User: The target is the TRAM domain of RimO, the ribosomal protein uS12 methylthiotransferase of Aliarcobacter butzleri: ESEVGKTFEVYIDGESEEHEYLLSARKTIWAPSIDGEIYINDNELSEGEQIKFGQIYTVKITELVGDKLLATVIK

The starting antibody Fv is: VH: EVQLVESGGGLVQPGGSLRLSCAASGFTYSKLDSHWVRQAPGKGLEWVAYIRSGGSTTYYADSVKGRFTISADTSKNTAYLQMNSLRAEDTAVYYCARGLSSDQYGYFAYWGQGTLVTVSS VL: DIQMTQSPSSLSASVGDRVTITCRASQSIDDDLAWYQQKPGKAPKLLIYSASYLRSGVPSRFSGSRSGTDFTLTISSLQPEDFATYYCQQYDSWPLTFGQGTKVEIK

Here is the predicted structure of the unmutated complex.
Amino acid sequence: ESEVGKTFEVYIDGESEEHEYLLSARKTIWAPSIDGEIYINDNELSEGEQIKFGQIYTVKITELVGDKLLATVIK
Amino acid sequence: EVQLVESGGGLVQPGGSLRLSCAASGFTYSKLDSHWVRQAPGKGLEWVAYIRSGGSTTYYADSVKGRFTISADTSKNTAYLQMNSLRAEDTAVYYCARGLSSDQYGYFAYWGQGTLVTVSS
Amino acid sequence: DIQMTQSPSSLSASVGDRVTITCRASQSIDDDLAWYQQKPGKAPKLLIYSASYLRSGVPSRFSGSRSGTDFTLTISSLQPEDFATYYCQQYDSWPLTFGQGTKVEIK
């Protein structure tokens, strides 16, 4: 899938069960369908801002590895 | 399985230099972020330094600014702490540590075993 | 720099006791506070983050709470493996700072 570079609204759930040190995310019900599981591995948030679990963020897909989508939190 | 391993500790004279290494393994798909936290014998914990995303952002405790330099080699998944102008009060076990994720980096979910630095005549 | 003041500096308790440790920040730190357990010769272990969130794998007898700039770690029923030194740590601003520690000893 050519999802790299696209942005989505996601819930960030917390620690990933499969990949320690990554955060797990799910797209909102209003977001376009995408193939693959979304993992958060970076952010462009302001200095000192922390991601709060269970909240909605806009992420940009930066890489596809197998069936996994790596994403950076933009806002 | 994730792992952090410190190395490079030892005995050094005041005014001397030492370089610590923190090798990371098992942190698949993550960016290299690393903290150093130290603990003097019988004392509490003191945060020392942080490097984010392989070197784009660094922070230091005032007690080490100008003397210590944190750096990273992302191709080796290794962070370094270059310690110059060492003083007796730098004697401590030095831990490398990482947050819960690269996006949760102000607190320390993963720790190495520590490496002892002794600064003594 | 934000100073974190822990109390008590040590306490003695028996297995089964409810143990409460407090940590006061010198200024507002929102919920940006973590708690650690450290046993002799070992690295610290994260227990609580964001003042009240339990790290995955930490027993539910541990809990954290906040009232203004006062933060509390509670162990509801002390177990033999809980005898250790506990540290709080703020991450609201740089430099990151720890409390001085609270040693929990067997009575």

Where is the site?

Advisor: It spans strands and loops, covering Asp13 to Glu17, Glu20 to Leu23, Ile40 to Gly54, and a patch around Val65 and Leu70. Antibody residues are marked HC (heavy chain) or LC (light chain) and numbered sequentially along each chain; unmarked residues are the target's. Every structure and binding outcome here is computed, not measured.

User: What does HC Ser101Ile/HC Tyr107Pro do?

Advisor: It is predicted to strengthen binding and becomes the working design. In CDR-H3, HC Ser101 lay against Tyr21 and Leu23; isoleucine meets Leu22 and Leu23, plausibly a better hydrophobic match. Neither residue at HC 107 holds a steady target contact, but the two changes cannot be credited separately.

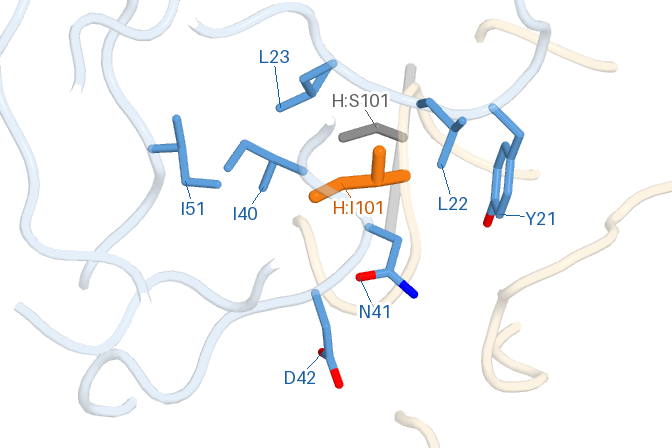
HC Ser101Ile, old side chain gray and new orange, with target residues including Leu22 and Leu23 in blue. The close-ups each come from a single predicted structure, whose polar contacts are dashed; the text follows the consensus of the predictions, so the two can differ.

User: And HC Tyr105Ser, in the same loop?

Advisor: It ranks level with the working design and is set aside. The tyrosine rested on Gly48 and Gln50 and hydrogen-bonded to the Gly48 backbone. Serine gives that up but adds a side-chain hydrogen bond to Gln50, which may compensate.

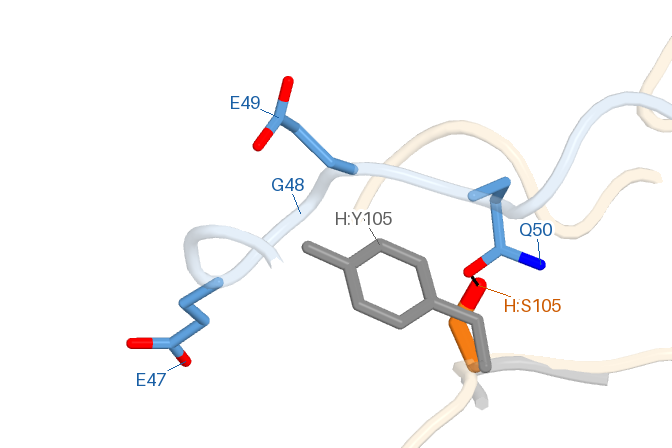
HC Tyr105Ser beside Gly48 and Gln50.

User: How about HC Tyr29Trp/LC Asp32Thr?

Advisor: The prediction hardly moves, so neither is kept. In CDR-H1, tryptophan retains the tyrosine's contacts with Leu22, Val65, Leu70 and Asn41, losing Lys68. In CDR-L1, threonine leans on Lys52 where aspartate formed a salt bridge.

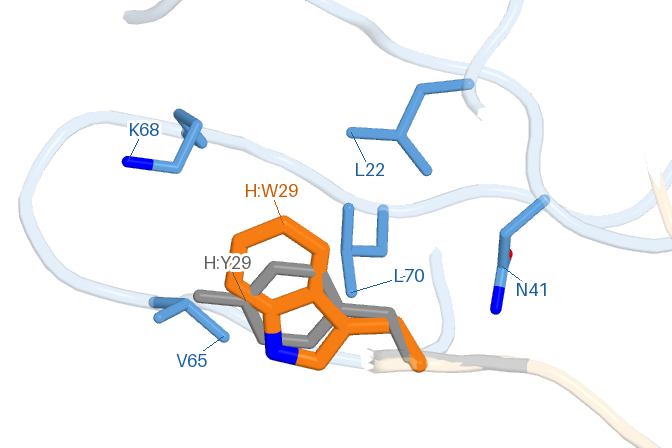
HC Tyr29Trp with Leu22, Val65, Lys68 and Leu70.

User: What happens with HC Ser30Met?

Advisor: It is expected to be a weaker binder and is dropped. This CDR-H1 serine sits against Tyr21, and with methionine the complex cannot be modelled reliably. The longer side chain may not fit.

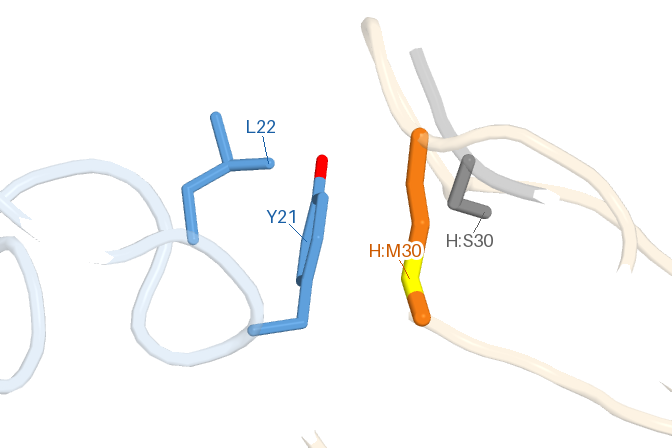
HC Ser30Met near Tyr21 and Leu22.

User: And LC Tyr91Phe?

Advisor: It ranks about equal and is not adopted. This CDR-L3 residue hydrogen-bonds to Gln50 through its backbone, so the bond survives removal of the hydroxyl. The ring gains contact with Gln50, while HC Tyr105 loses its backbone bond there.

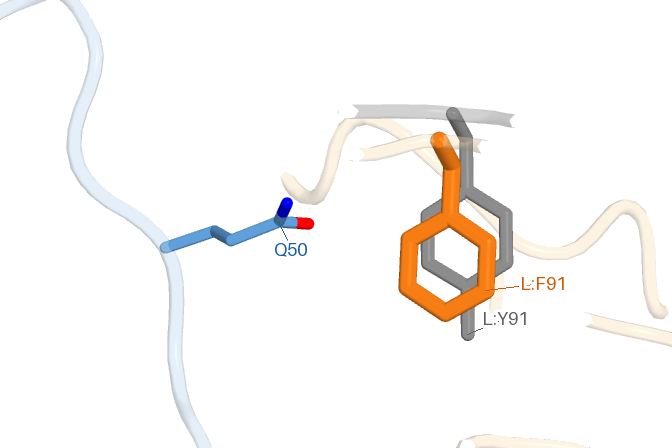
LC Tyr91Phe beside Gln50.

User: What about HC Thr57Tyr/LC Ser56Asn?

Advisor: The pair comes out ahead in the prediction and joins the working design. In CDR-H2, threonine only grazed Glu47, whereas the larger tyrosine lies against it. In CDR-L2, asparagine keeps serine's backbone bond to Glu15, adds packing there, and hydrogen-bonds to the Ser16 backbone. Either longer reach could help.

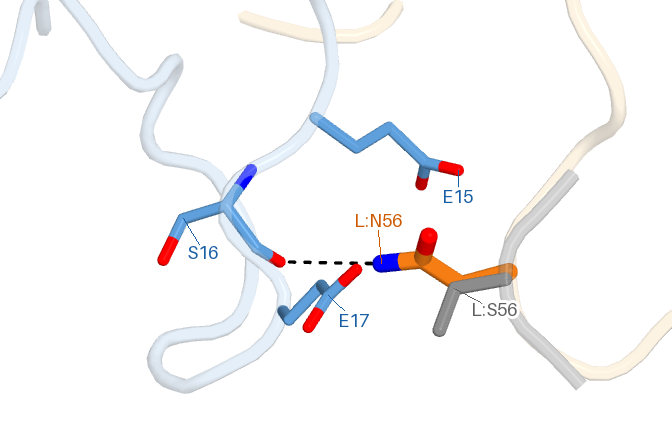
LC Ser56Asn with Glu15, Ser16 and Glu17.

User: How does HC Ile101His/HC Asp103Asn fare?

Advisor: It ranks worse, so neither change is retained. HC Ile101 now touches Leu22, Leu23, Asn41 and Asp42; histidine loses Leu22 and Asn41 and picks up Ile51. Asparagine at HC 103 replaces a like-charge encounter with Asp42 by a hydrogen bond. That looks helpful, making the more polar histidine the suspect, though this step cannot separate them.

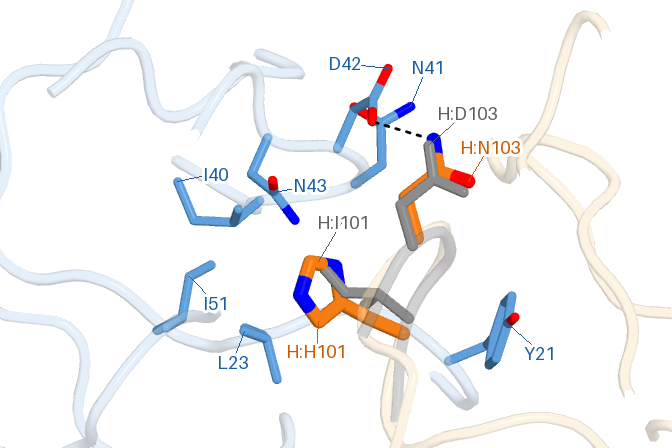
HC Ile101His/HC Asp103Asn with Leu23, Asp42, Asn43 and Ile51.

User: And HC Leu100Pro/HC Ile101Gly?

Advisor: This is computed to be unfavorable and is discarded. Proline keeps the leucine's contacts with Glu15 and Phe53 and adds Leu23, but glycine merely brushes Tyr21 and Leu23. Losing the isoleucine's packing could be responsible, as could altered loop flexibility.

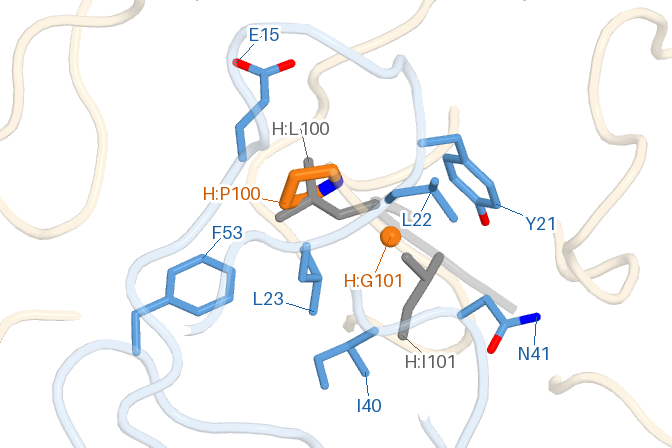
HC Leu100Pro/HC Ile101Gly with Glu15, Leu22, Leu23 and Phe53.

User: What does HC Ile101Val/LC Ser50Lys give?

Advisor: It is predicted to weaken binding sharply and is rejected. No dependable arrangement emerges, so the cause is uncertain. Valine shortens the side chain facing Leu22 and Leu23, while lysine puts bulk and charge in CDR-L2, where serine lightly touched Phe53.

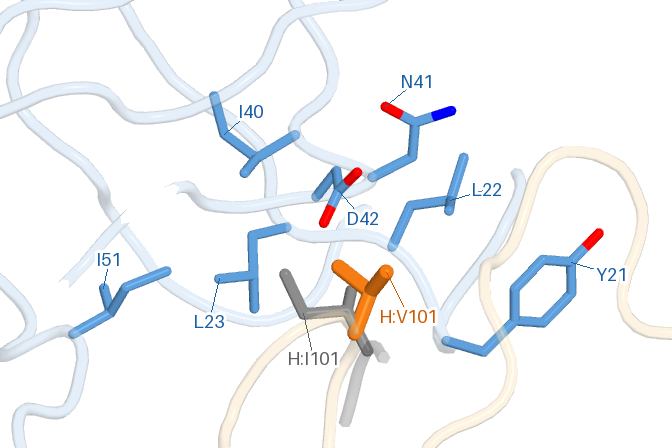
HC Ile101Val near Leu22, Leu23 and Ile40.

User: And HC Asp33Gly?

Advisor: It ranks far worse and is left out. This CDR-H1 aspartate makes only marginal contact with Tyr21, yet with glycine the antibody cannot be placed confidently. The contacts do not explain this; the aspartate may support the loops' shape.

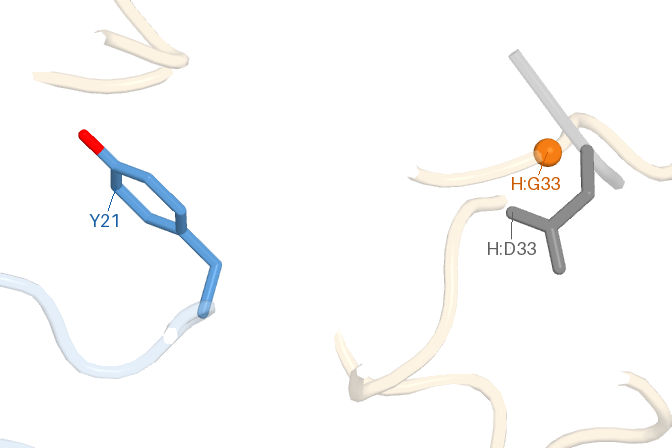
HC Asp33Gly near Tyr21.

User: What about HC Gly99Thr?

Advisor: It comes out behind in the prediction and is not kept. Both residues scarcely reach Tyr21 from the base of CDR-H3. Elsewhere, HC Glu1 approaches the like-charged Glu20, and a backbone bond to Gln50 passes from LC Tyr91 to HC Tyr105. Branched threonine may shift a loop that glycine lets bend.

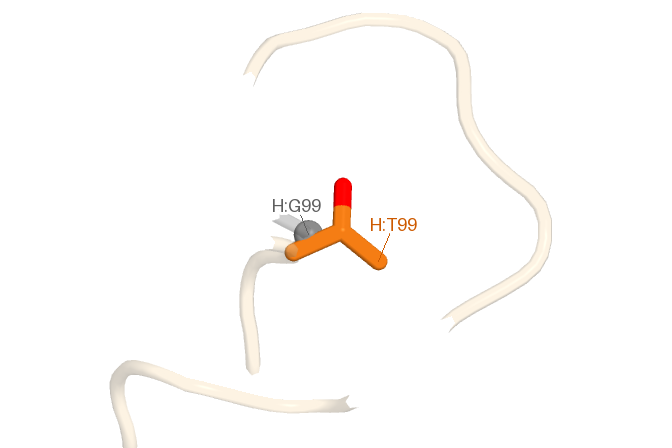
HC Gly99Thr, with no target residue near enough to draw.

User: How does HC Arg98Lys/LC Tyr53Ile compare?

Advisor: Predicted binding is essentially unchanged, as is the working design. In CDR-H3, lysine preserves arginine's hydrogen bond and packing with Tyr21. In CDR-L2, isoleucine gives up tyrosine's bond to the Gly54 backbone and only skims Asp13 and Phe53, suggesting that the tyrosine's contacts are dispensable.

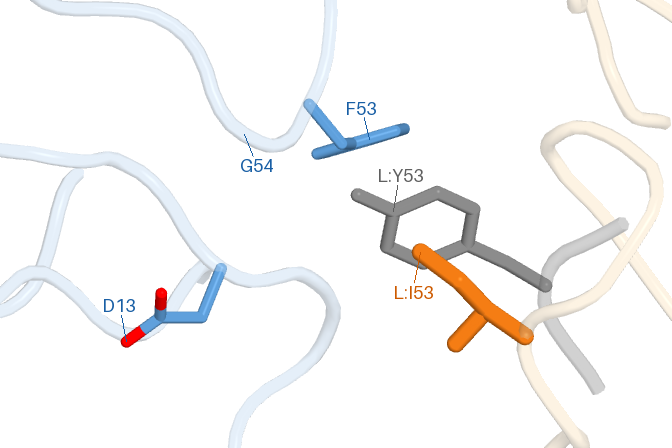
LC Tyr53Ile with Asp13, Phe53 and Gly54.

User: And HC Asp103Asn alone?

Advisor: It is expected to be a much stronger binder and becomes the working design. Aspartate held a negative charge next to Asp42. The similarly sized, neutral amide hydrogen-bonds to it instead and keeps the backbone bond to Asn43. HC Arg52, HC Ile101 and HC Tyr105 also gain contacts with Asn43, Ile40 and Glu49, respectively. Relieved repulsion probably explains the gain, and the earlier paired loss now points to HC Ile101His.

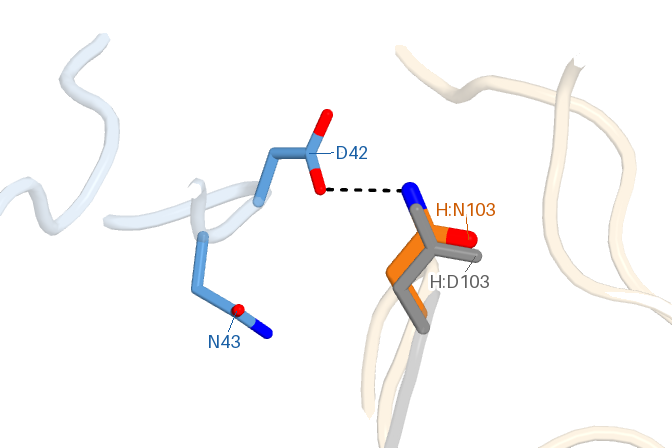
HC Asp103Asn with Asp42 and Asn43.

User: What about HC Ser30Asn/LC Tyr91Phe?

Advisor: The pair ranks on a par with the working design and is passed over. Asparagine loosens serine's contact with Tyr21, and phenylalanine again keeps the backbone bond to Gln50. HC 30 seems to tolerate a modest polar side chain better than the longer methionine.

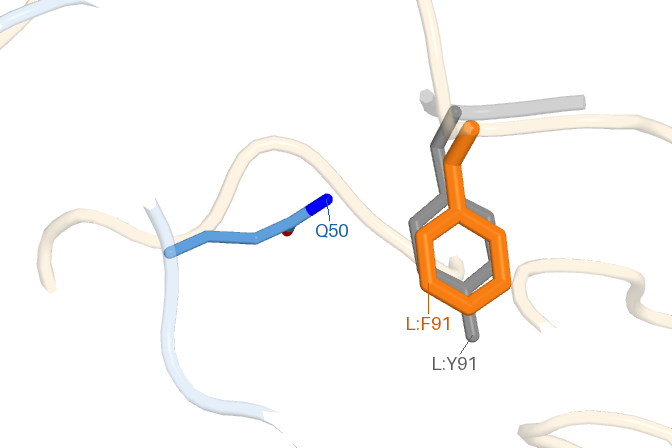
LC Tyr91Phe next to Gln50.

User: And the reversal LC Asn56Ser?

Advisor: It makes no clear difference in the prediction, and asparagine stays. Serine keeps the backbone bond to Glu15 but loses the extra packing and the Ser16 bond. Those apparently matter little, hinting that HC Thr57Tyr drove the earlier joint gain, though it is never tested alone.

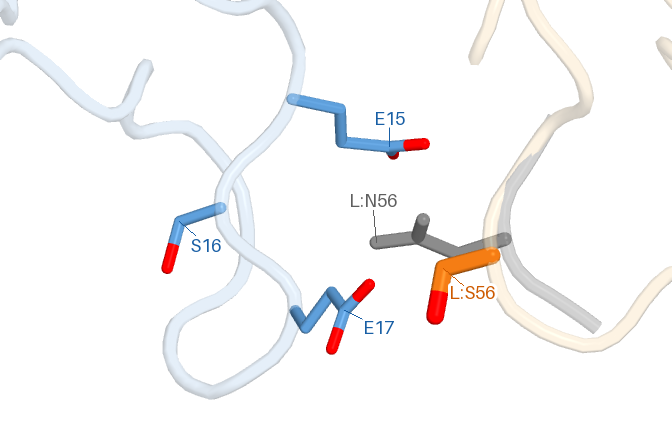
LC Asn56Ser with Glu15, Ser16 and Glu17.

User: What does HC Asn103Asp/HC Gly106Asp do?

Advisor: It is computed to be strongly unfavorable and is dropped. The complex has no trustworthy model. One change restores the negative charge beside Asp42; the other adds another where glycine just reached Gln50. Repulsion from this acidic stretch is plausible, though losing glycine could also distort CDR-H3.

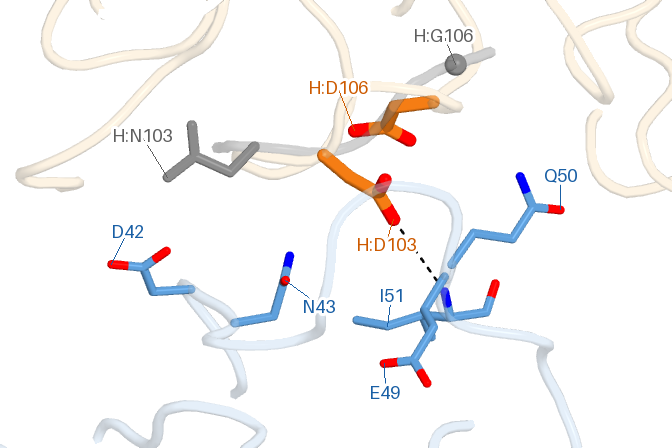
HC Asn103Asp/HC Gly106Asp with Asp42, Asn43, Glu49 and Gln50.

User: And HC Ile101Ser/HC Tyr110Met?

Advisor: It ranks much worse and is not carried forward. Serine retains Leu22 and Asn41, adding a bond to the Asn41 backbone, but loses Leu23, Ile40 and Asp42. Methionine, at the end of CDR-H3, still meets Tyr21 as tyrosine did, yet HC Phe27 loses its contact and HC Arg98 its hydrogen bond there. Either change could contribute.

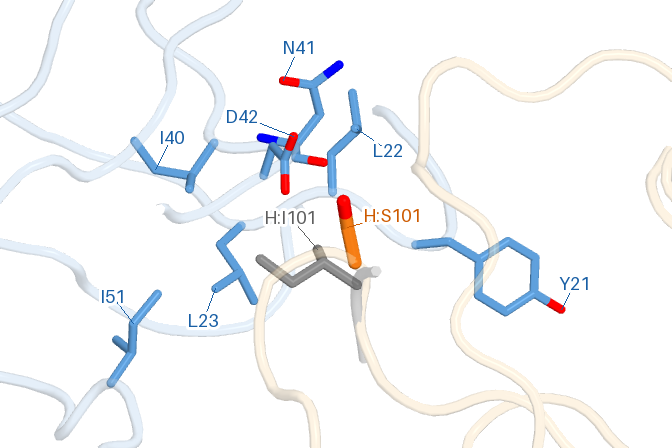
HC Ile101Ser with Leu22, Leu23, Ile40 and Asn41.

User: Which design is best overall?

Advisor: The one combining HC Thr57Tyr/HC Ser101Ile/HC Asp103Asn/HC Tyr107Pro/LC Ser56Asn. It ranks far better than the start, with a confidently predicted interface: VH: EVQLVESGGGLVQPGGSLRLSCAASGFTYSKLDSHWVRQAPGKGLEWVAYIRSGGSYTYYADSVKGRFTISADTSKNTAYLQMNSLRAEDTAVYYCARGLISNQYGPFAYWGQGTLVTVSS VL: DIQMTQSPSSLSASVGDRVTITCRASQSIDDDLAWYQQKPGKAPKLLIYSASYLRNGVPSRFSGSRSGTDFTLTISSLQPEDFATYYCQQYDSWPLTFGQGTKVEIK

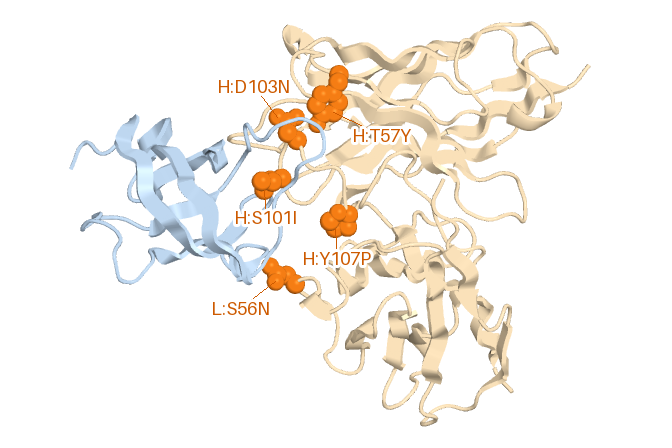
The whole final complex, target pale blue and binder pale orange, with side chains that differ from the start as orange spheres.

User: So what does this target want from a binder?

Advisor: The predictions most clearly favor a neutral hydrogen-bonding side chain at HC 103, facing Asp42. They also favor hydrophobic isoleucine at HC 101, against Leu22, Leu23 and Ile40: every design replacing it falls behind, though always with a second change. Tyrosine at HC 57 appears to suit Glu47.

Around this core, HC Phe27, HC Arg98 and HC Tyr110 surround Tyr21, an aromatic at HC 29 covers Val65 and Leu70, and HC Leu100 and LC Tyr49 meet Phe53. Light-chain aspartates pair with Lys52, although LC Asp32 seems replaceable, as do HC Tyr105, LC Tyr53, LC Asn56 and LC Tyr91.

The predictions favor keeping HC Asp33 and HC Gly99 despite their scant target contact. They argue against methionine at HC 30, smaller or polar residues at HC 101, and negative charge beside Asp42.